# Tuning a minibinder against a DUF1850 protein

The target was a DUF1850 domain-containing protein from Alphaproteobacteria. Its binding site combined an exposed strand edge with neighboring loops, where hydrophobic and charged side chains lay close together.

Target sequence: MITTNAGRHGCAALLCAALFAGGPAMAQPVLVVETTDAPLGELPFQPGAEICLRWNHSVTGGAVADCFENVAGQLTLTRSYLHDFAAGLGEVAGRGRIAPAATGGYWITEIAEPIPDNSLGLRVGPAAVNHRLTSAGQAIALSQIAPDTAVRLTLRPN

Starting 84-residue minibinder: MIINGKKYKKLGDISVMLRIGKSLEREHAKVLIDEEGNFYFLIDDKLIRPSSESDDWFDKINEGILNDYIKKNYKPEEIIKLFK

Computed backbone of the complex, before any changes:
């Protein structure tokens, strides 16, 4: 039986039956992708996990990423990858550490920027930009499902 | 192109992180230059000046990305000649 907040199933797989008490306020944290009108998807986002927003620069094709952690219920930008790094990034005072990446380009690590209201706005680009969210083994292909659309990426900590 | 009676040339597009009101926004910006050589980000018909004097970390990052983009795609003499 697959265990959820809502149901139970008998099955041939090795599954444990679990019954549900009234939902505690500590439901699993998720990063939700939503428009004004509808949710588009979500990914599990436990404290200490990392989810990266990845895309390609629209002109150069160079890879870019913003990577986030759930820091005690706070959506936090922790590192960013820029394949086409500029000199200006190395001079940003008091914040972040520049590190060369094995794939070329540079990481800015240790950014530690809390995202206001646990919610980041994103203008999803077309297929060539290929915005996508990635997490260990899971992904949401934003530019495939919502190209040219404004969305919000929101941490629901509970 | 002409925006509010002033001439601009589009140089390209970049991705920027901006503070807008109470939120952070990952936006697609058109990069524009005016006749005096000032750069602008155009986002959904709004002009935003990149600012080297801002204390906001993202404004500094965005300026760095802009400068790298310009250096990689244009020679200095090409910029000077945009408006003839």
């Amino acid at each position: 039986m697959i265990t959820t907040n809502a149901g139970r199933h008998g099955c041939a797989a090795l599954l444990c039956a679990a019954l549900f008490a009234g939902g505690p306020a500590m439901a699993q944290p998720v990063l939700v992708v939503e428009t004004t009108d509808a949710p588009l998807g979500e990914l599990p986002f436990q404290p200490g996990a990392e989810i990266c927003l990845r895309w390609n620069h629209s002109v150069t094709g160079g890879a870019v990423a913003d990577c986030f952690e759930n820091v005690a219920g706070q959506l936090t930008l922790t590192r960013s990858y820029l394949h086409d790094f500029a000199a200006g990034l190395g001079e940003v005072a008091g914040r972040g550490r520049i590190a060369p990446a094995a794939t070329g380009g540079y990481w800015i690590t240790e950014i530690a920027e809390p995202i206001p209201d646990n919610s980041l706005g994103l203008r999803v680009g077309p297929a060539a930009v290929n915005h996508r969210l990635t997490s260990a083994g899971q992904a949401i292909a934003l530019s495939q499902i919502a190209p040219d659309t404004a969305v919000r990426l929101t941490l629901r900590p509970n | 192109m002409i925006i509010n009676g002033k001439k601009y040339k589009k140089l390209g597009d970049i991705s920027v992180m901006l503070r807008i009101g109470k939120s952070l926004e990952r936006e697609h910006a058109k990069v524009l230059i005016d006749e005096e050589g000032n750069f602008y980000f155009l986002i959904d018909d709004k002009l935003i000046r990149p600012s080297s004097e801002s204390d906001d970390w993202f404004d500094k990052i965005n300026e760095g990305i802009l400068n790298d983009y310009i250096k990689k795609n244009y020679k200095p003499e090409e910029i000077i000649k945009l408006f003839k």

All structures and binding outcomes here are predictions, with no affinity measurements behind them.

In the starting model, the binder's third strand formed backbone hydrogen bonds with target Gly121 and Arg123, while its first helix lay across target Leu82, Phe85, Leu89 and Val92. Each round mutated the working design, meaning the best one so far. Residues belong to the binder unless labeled as the target's.

## Round 1: R19K/K22R

R19K/K22R lowered predicted affinity sharply, leaving no reliable binding pose. Arg19, on the second strand, had formed a salt bridge with target Glu113, while loop residue Lys22 only grazed the target. Both swaps preserved charge, so side-chain reach or shape may have mattered.

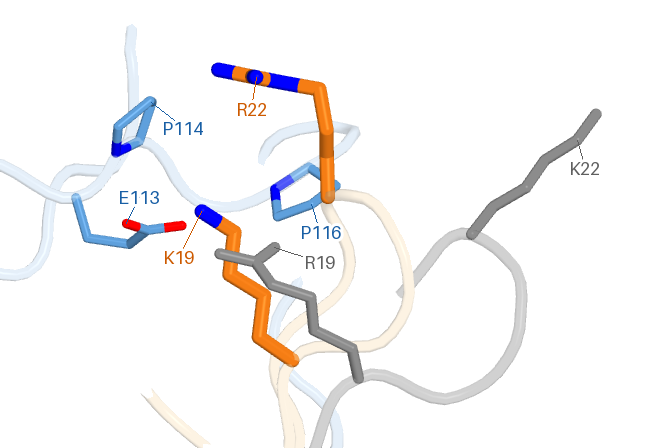
R19K/K22R near target Glu113 and Pro116, with old side chains in gray, new ones in orange and target residues in blue. Throughout, dashed lines are the polar contacts of just the one model drawn; the text goes by what most predictions agree on, which may be fewer bonds.

## Round 2: E27R/I61E

The predicted effect of E27R/I61E was strongly negative, and the binder's placement became uncertain. Ile61 had rested against target Leu89, a hydrophobic setting poorly suited to glutamate. Position 27 lay near target Arg123, which could have repelled the new arginine.

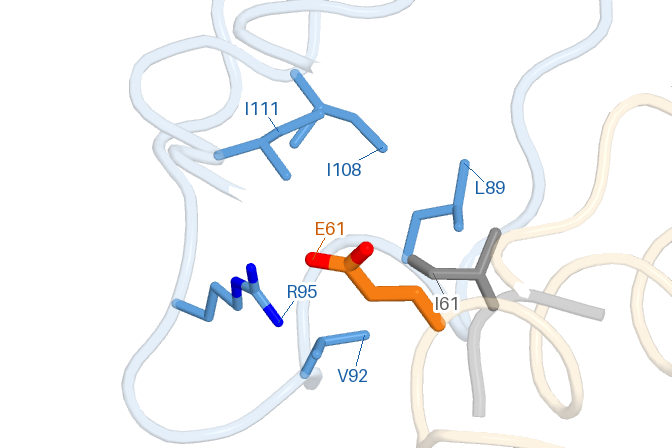
I61E among target Leu89, Val92 and Ile108.

## Round 3: G64A/D68S/I80D

With G64A/D68S/I80D, predicted affinity was far lower. Only Asp68 had made steady contact, with target Phe85 and Ala86. A charge replacing Ile80 might have disturbed the binder's second helix, but no dependable complex emerged to help separate the causes.

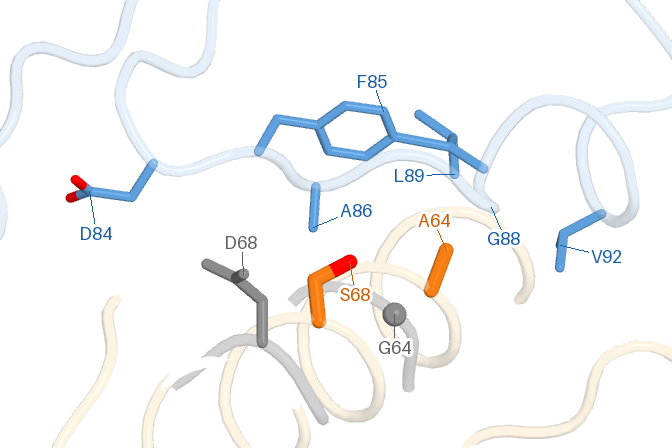
G64A and D68S beside target Phe85, Ala86 and Gly88.

## Round 4: E63Y/G64A/Y69F

Predicted affinity increased with E63Y/G64A/Y69F, which became the working design. Ala64 gained contact with target Gly88, and alanine generally suits a helix better than glycine. Phe69 kept target Val59 as a partner and traded target His57 for Thr60, while position 63 stayed off the interface. No single mutation could be credited.

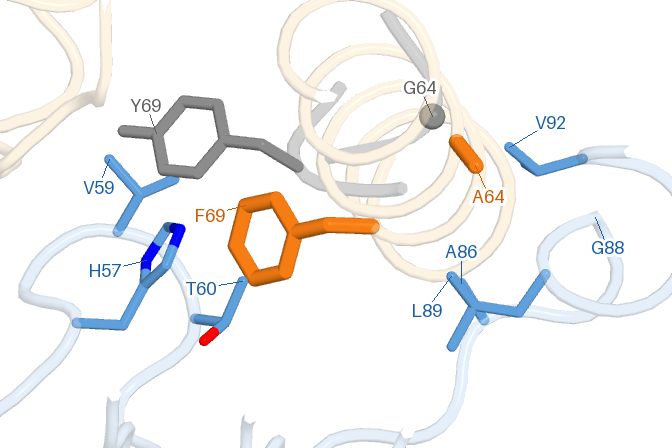
G64A and Y69F with target His57, Val59, Thr60 and Gly88.

## Round 5: S23L/W57I

S23L/W57I brought a large decrease in predicted affinity and no trustworthy pose. Ser23 had only brushed target Pro116, but Trp57, on the first helix, had spanned target Arg95, Ile108 and Ile111. Isoleucine probably could not cover the same surface as the broad indole ring.

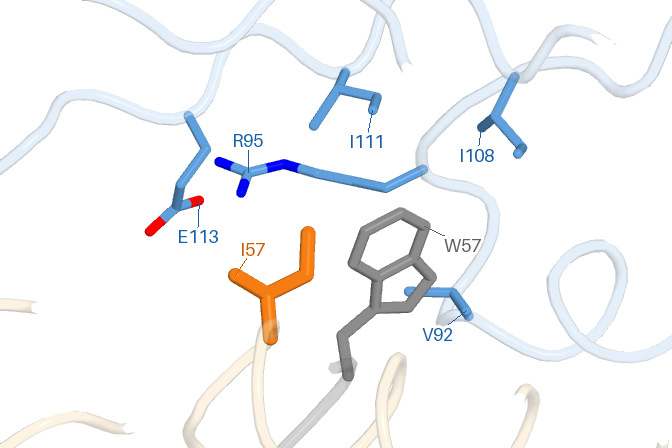
W57I facing target Arg95, Ile108 and Ile111.

## Round 6: M17R/H28N

Predicted affinity was much lower for M17R/H28N. Arg17 exchanged methionine's contact with target Leu120 for salt bridges to target Asp66 and Glu113, and Asn28 still touched target Arg123. Elsewhere, Leu24, Arg26 and Ile61 each lost some packing, suggesting that the new charge pairs did not repay a poorer fit.

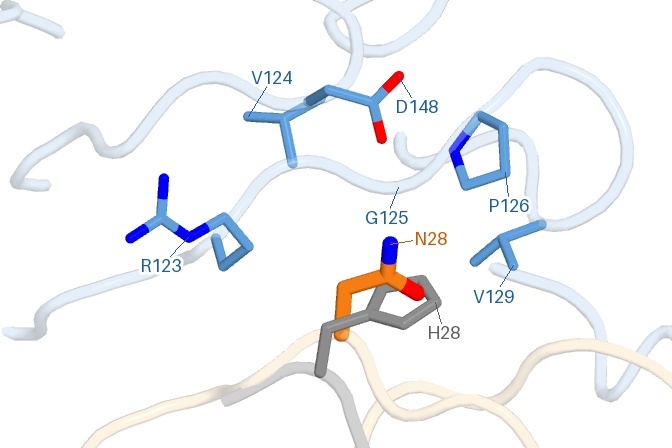
H28N next to target Arg123 and Gly125.

## Round 7: K30D/I79V

K30D/I79V left predicted affinity essentially unchanged, and the mutations were not kept. Neither position had a steady target partner before or after, which may explain why even a charge reversal was tolerated.

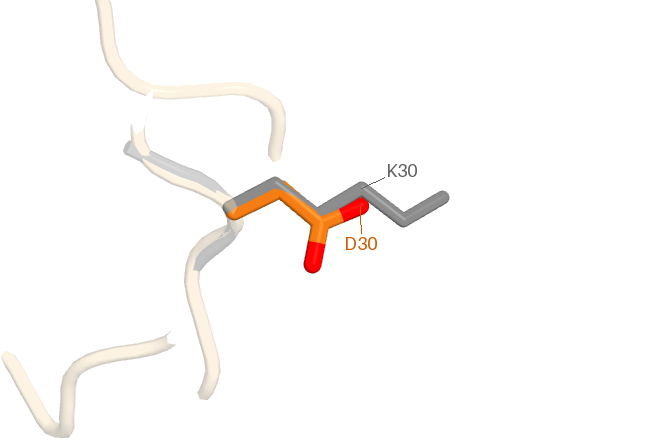
K30D, with no target residue near enough to draw.

## Round 8: K60Y/L66R

K60Y/L66R had a strongly negative predicted effect. On the first helix, Lys60 had leaned on target Val92, and Leu66 on target Val59. A bulky ring or a new charge may have fitted badly against these small hydrophobic groups, though the variant could not be placed reliably.

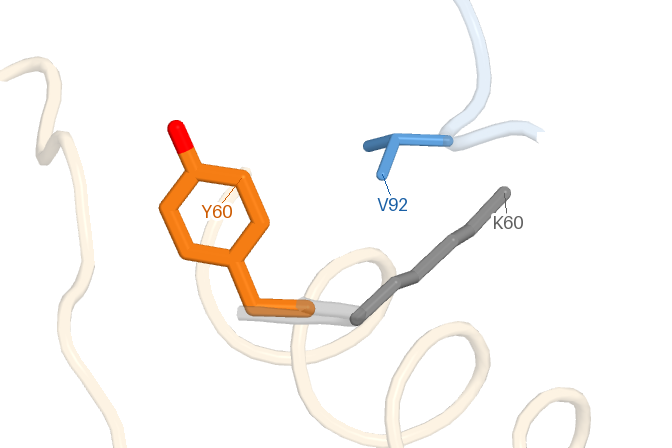
K60Y beside target Val92.

## Round 9: D13A/E25L

Predicted affinity decreased steeply with D13A/E25L, and the pose became uncertain. Asp13 had made a backbone hydrogen bond to target Ser58. Glu25 had paired with target Arg152 and hydrogen-bonded to the backbone of target Gly121, roles that a leucine side chain cannot fill.

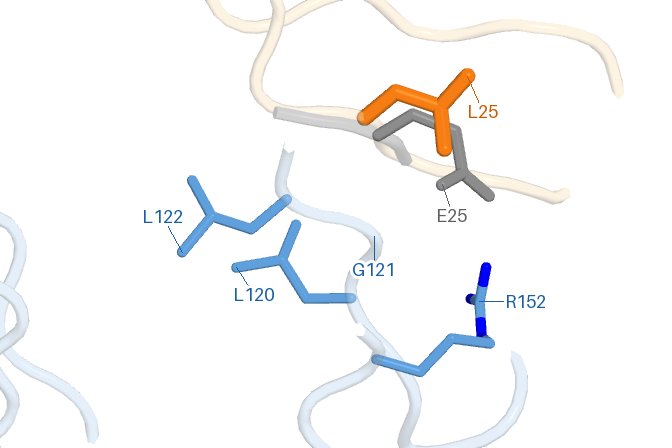
E25L near target Gly121 and Arg152.

## Round 10: L24K/H28D

For L24K/H28D, predicted affinity was far lower, with no convincing complex. Leu24 had nestled among target Glu113, Ile115 and Pro116, and His28 had lain against target Arg123. Both new charges looked complementary to a neighbor, but packing along this strand may have mattered more.

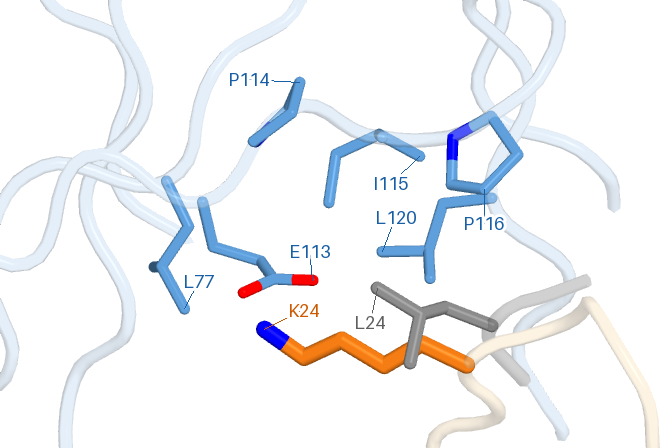
L24K among target Glu113, Ile115 and Pro116.

## Round 11: W57L/K60V

W57L/K60V greatly decreased predicted affinity. Val60 retained the contact with target Val92. Leu57 reached target Val92 and Ile111 but no longer target Arg95 or Ile108, and nearby contacts shifted. As in round 5, losing the large ring was a plausible cause, though it was not tested alone.

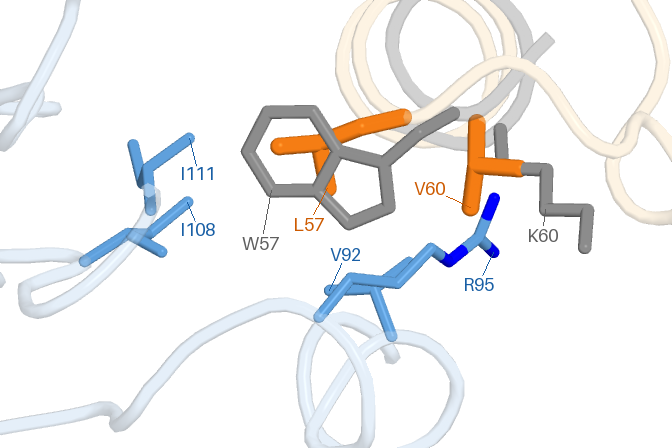
W57L/K60V with target Val92, Arg95, Ile108 and Ile111.

## Round 12: G12T/I14L

The predicted effect of G12T/I14L was positive, and both second-strand mutations were carried forward. Thr12 only skimmed target Val59, and Leu14 met target His57 as isoleucine had. Farther away, Asp44 regained a salt bridge with target Arg123 while other contacts disappeared, so the interface offered no clear explanation.

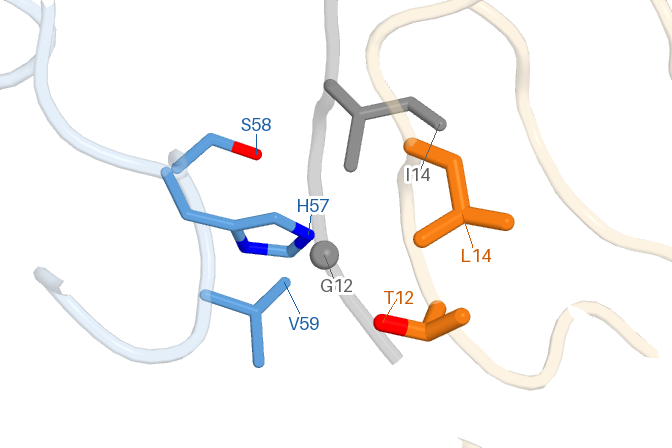
G12T/I14L alongside target His57, Ser58 and Val59.

## Round 13: L24Q/W57L/F58L

L24Q/W57L/F58L gave much lower predicted affinity and no credible pose. It made position 24 polar and shrank both Trp57 and Phe58, the latter of which had contacted target Leu77 and Glu113. Together, the mutations probably removed too much hydrophobic surface.

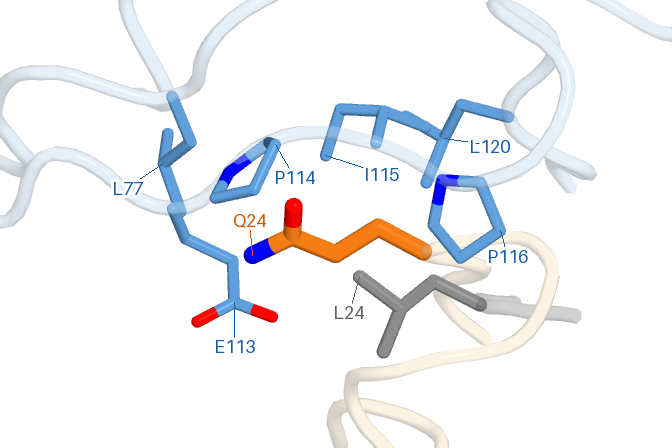
L24Q near target Leu77, Glu113 and Pro116.

## Round 14: R26M/A64S

A large decrease in predicted affinity followed R26M/A64S. Met26 preserved the strand pairing and the packing against target Trp55 and Leu122, but lacked arginine's salt bridge to target Asp66. Ser64 gave up alanine's contact with target Phe85. Either loss could have been responsible.

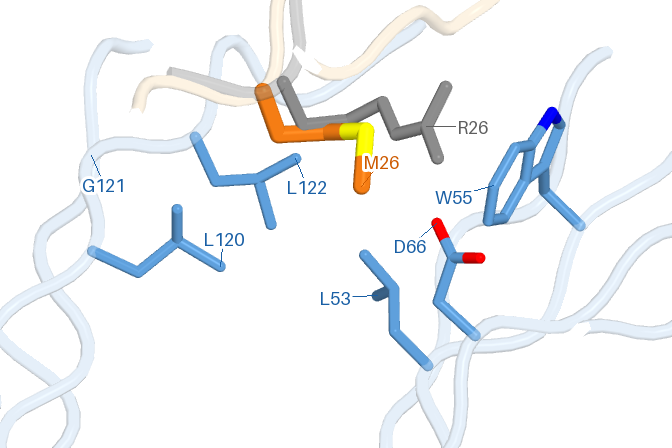
R26M with target Trp55, Asp66 and Leu122.

## Round 15: P50A/D68S

Predicted affinity was higher with P50A/D68S, and both joined the working design. Loop position 50 had no steady target contact. Ser68 stayed against target Phe85, which Phe69 and Lys72 now touched too, so a small neutral residue may have let the helix settle around that ring.

Since G64A and D68S had now each appeared in an improvement, I80D became the likeliest culprit in round 3, although the surrounding sequences differed.

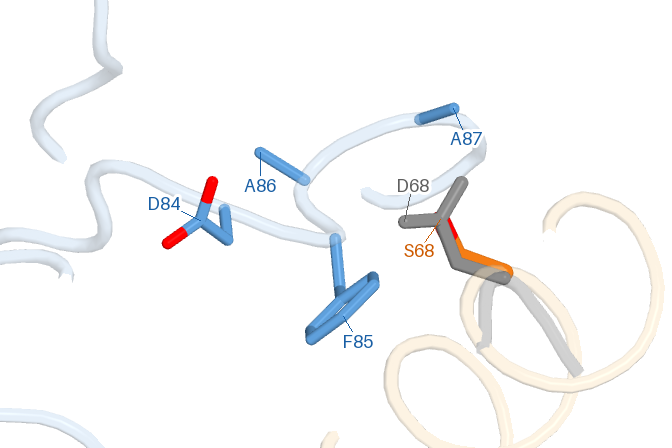
D68S beside target Asp84, Phe85 and Ala86.

## Round 16: L24F/K60E

L24F/K60E lowered predicted affinity greatly and left the pose unresolved. Phenylalanine may have been too bulky for leucine's place by target Glu113 and Pro116. The charge reversal at position 60, next to target Val92, could also have contributed.

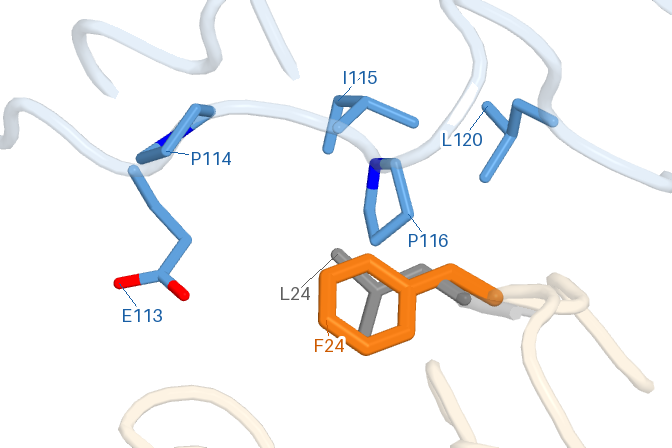
L24F near target Glu113, Ile115 and Pro116.

## Round 17: S15M/D44W

For S15M/D44W, the predicted effect was strongly negative. Ser15 had sat against target Trp55, and loop residue Asp44 had formed a salt bridge with target Arg123. Despite their size, neither replacement found a steady partner on the target.

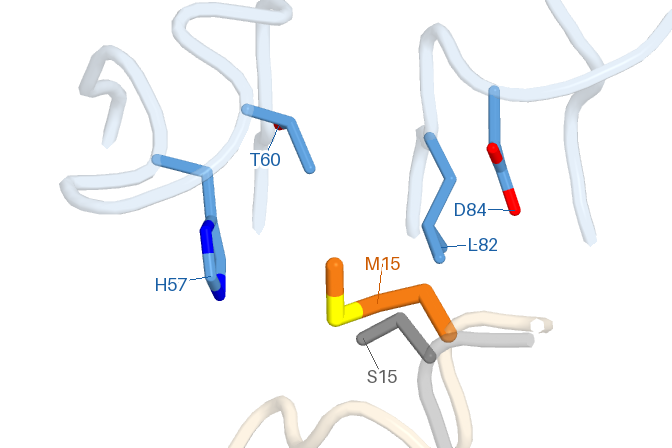
S15M with target His57, Thr60, Leu82 and Asp84.

## Round 18: L24V/E25R/R26G

Predicted affinity decreased sharply with L24V/E25R/R26G, and no reliable complex remained. Valine shortened the side chain at position 24, arginine put a like charge where Glu25 had paired with target Arg152, and glycine removed the side chain that had reached target Trp55 and Asp66. Glycine's flexibility may also have loosened the strand.

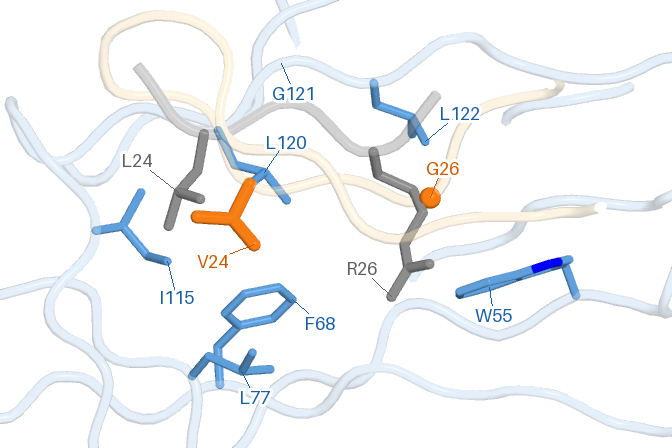
L24V and R26G among target Trp55, Ile115, Gly121 and Leu122.

## The resulting design

The best design came from round 15 and carried G12T/I14L/P50A/E63Y/G64A/D68S/Y69F. Its predicted affinity was far higher than the starting binder's, and its interface was modeled with confidence.

Final sequence: MIINGKKYKKLTDLSVMLRIGKSLEREHAKVLIDEEGNFYFLIDDKLIRASSESDDWFDKINYAILNSFIKKNYKPEEIIKLFK

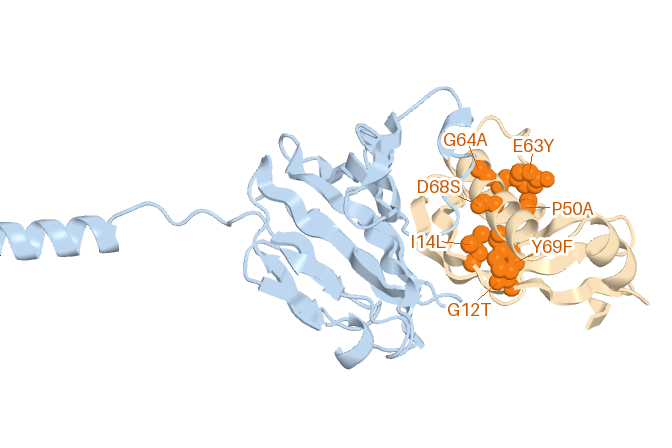
The final complex, with the target in pale blue, the binder in pale orange and side chains that differ from the start as orange spheres.

## What this target wants from a binder

Because mutations always came in groups, preferences at single positions are inferences. The predictions favored a strand paired with target Gly121 and Arg123, carrying a medium-sized hydrophobic residue in Leu24, an acid in Glu25 for target Arg152, and Arg26 to lie against target Trp55 while reaching target Asp66. Around it, Met17 covered target Leu120, Arg19 paired with target Glu113, and Glu27 and Asp44 paired with target Arg123.

On the first helix, they favored aromatic Trp57 and Phe58, with hydrophobic Ile61 against target Leu89 and Val92. Small, neutral side chains at positions 64 and 68 suited the loop around target Phe85.

The predictions argued against shrinking Trp57, replacing Leu24 or Lys60, breaking the salt bridges around the paired strand, and putting charges at hydrophobic positions such as 17, 61 and 66, even with an opposite charge nearby.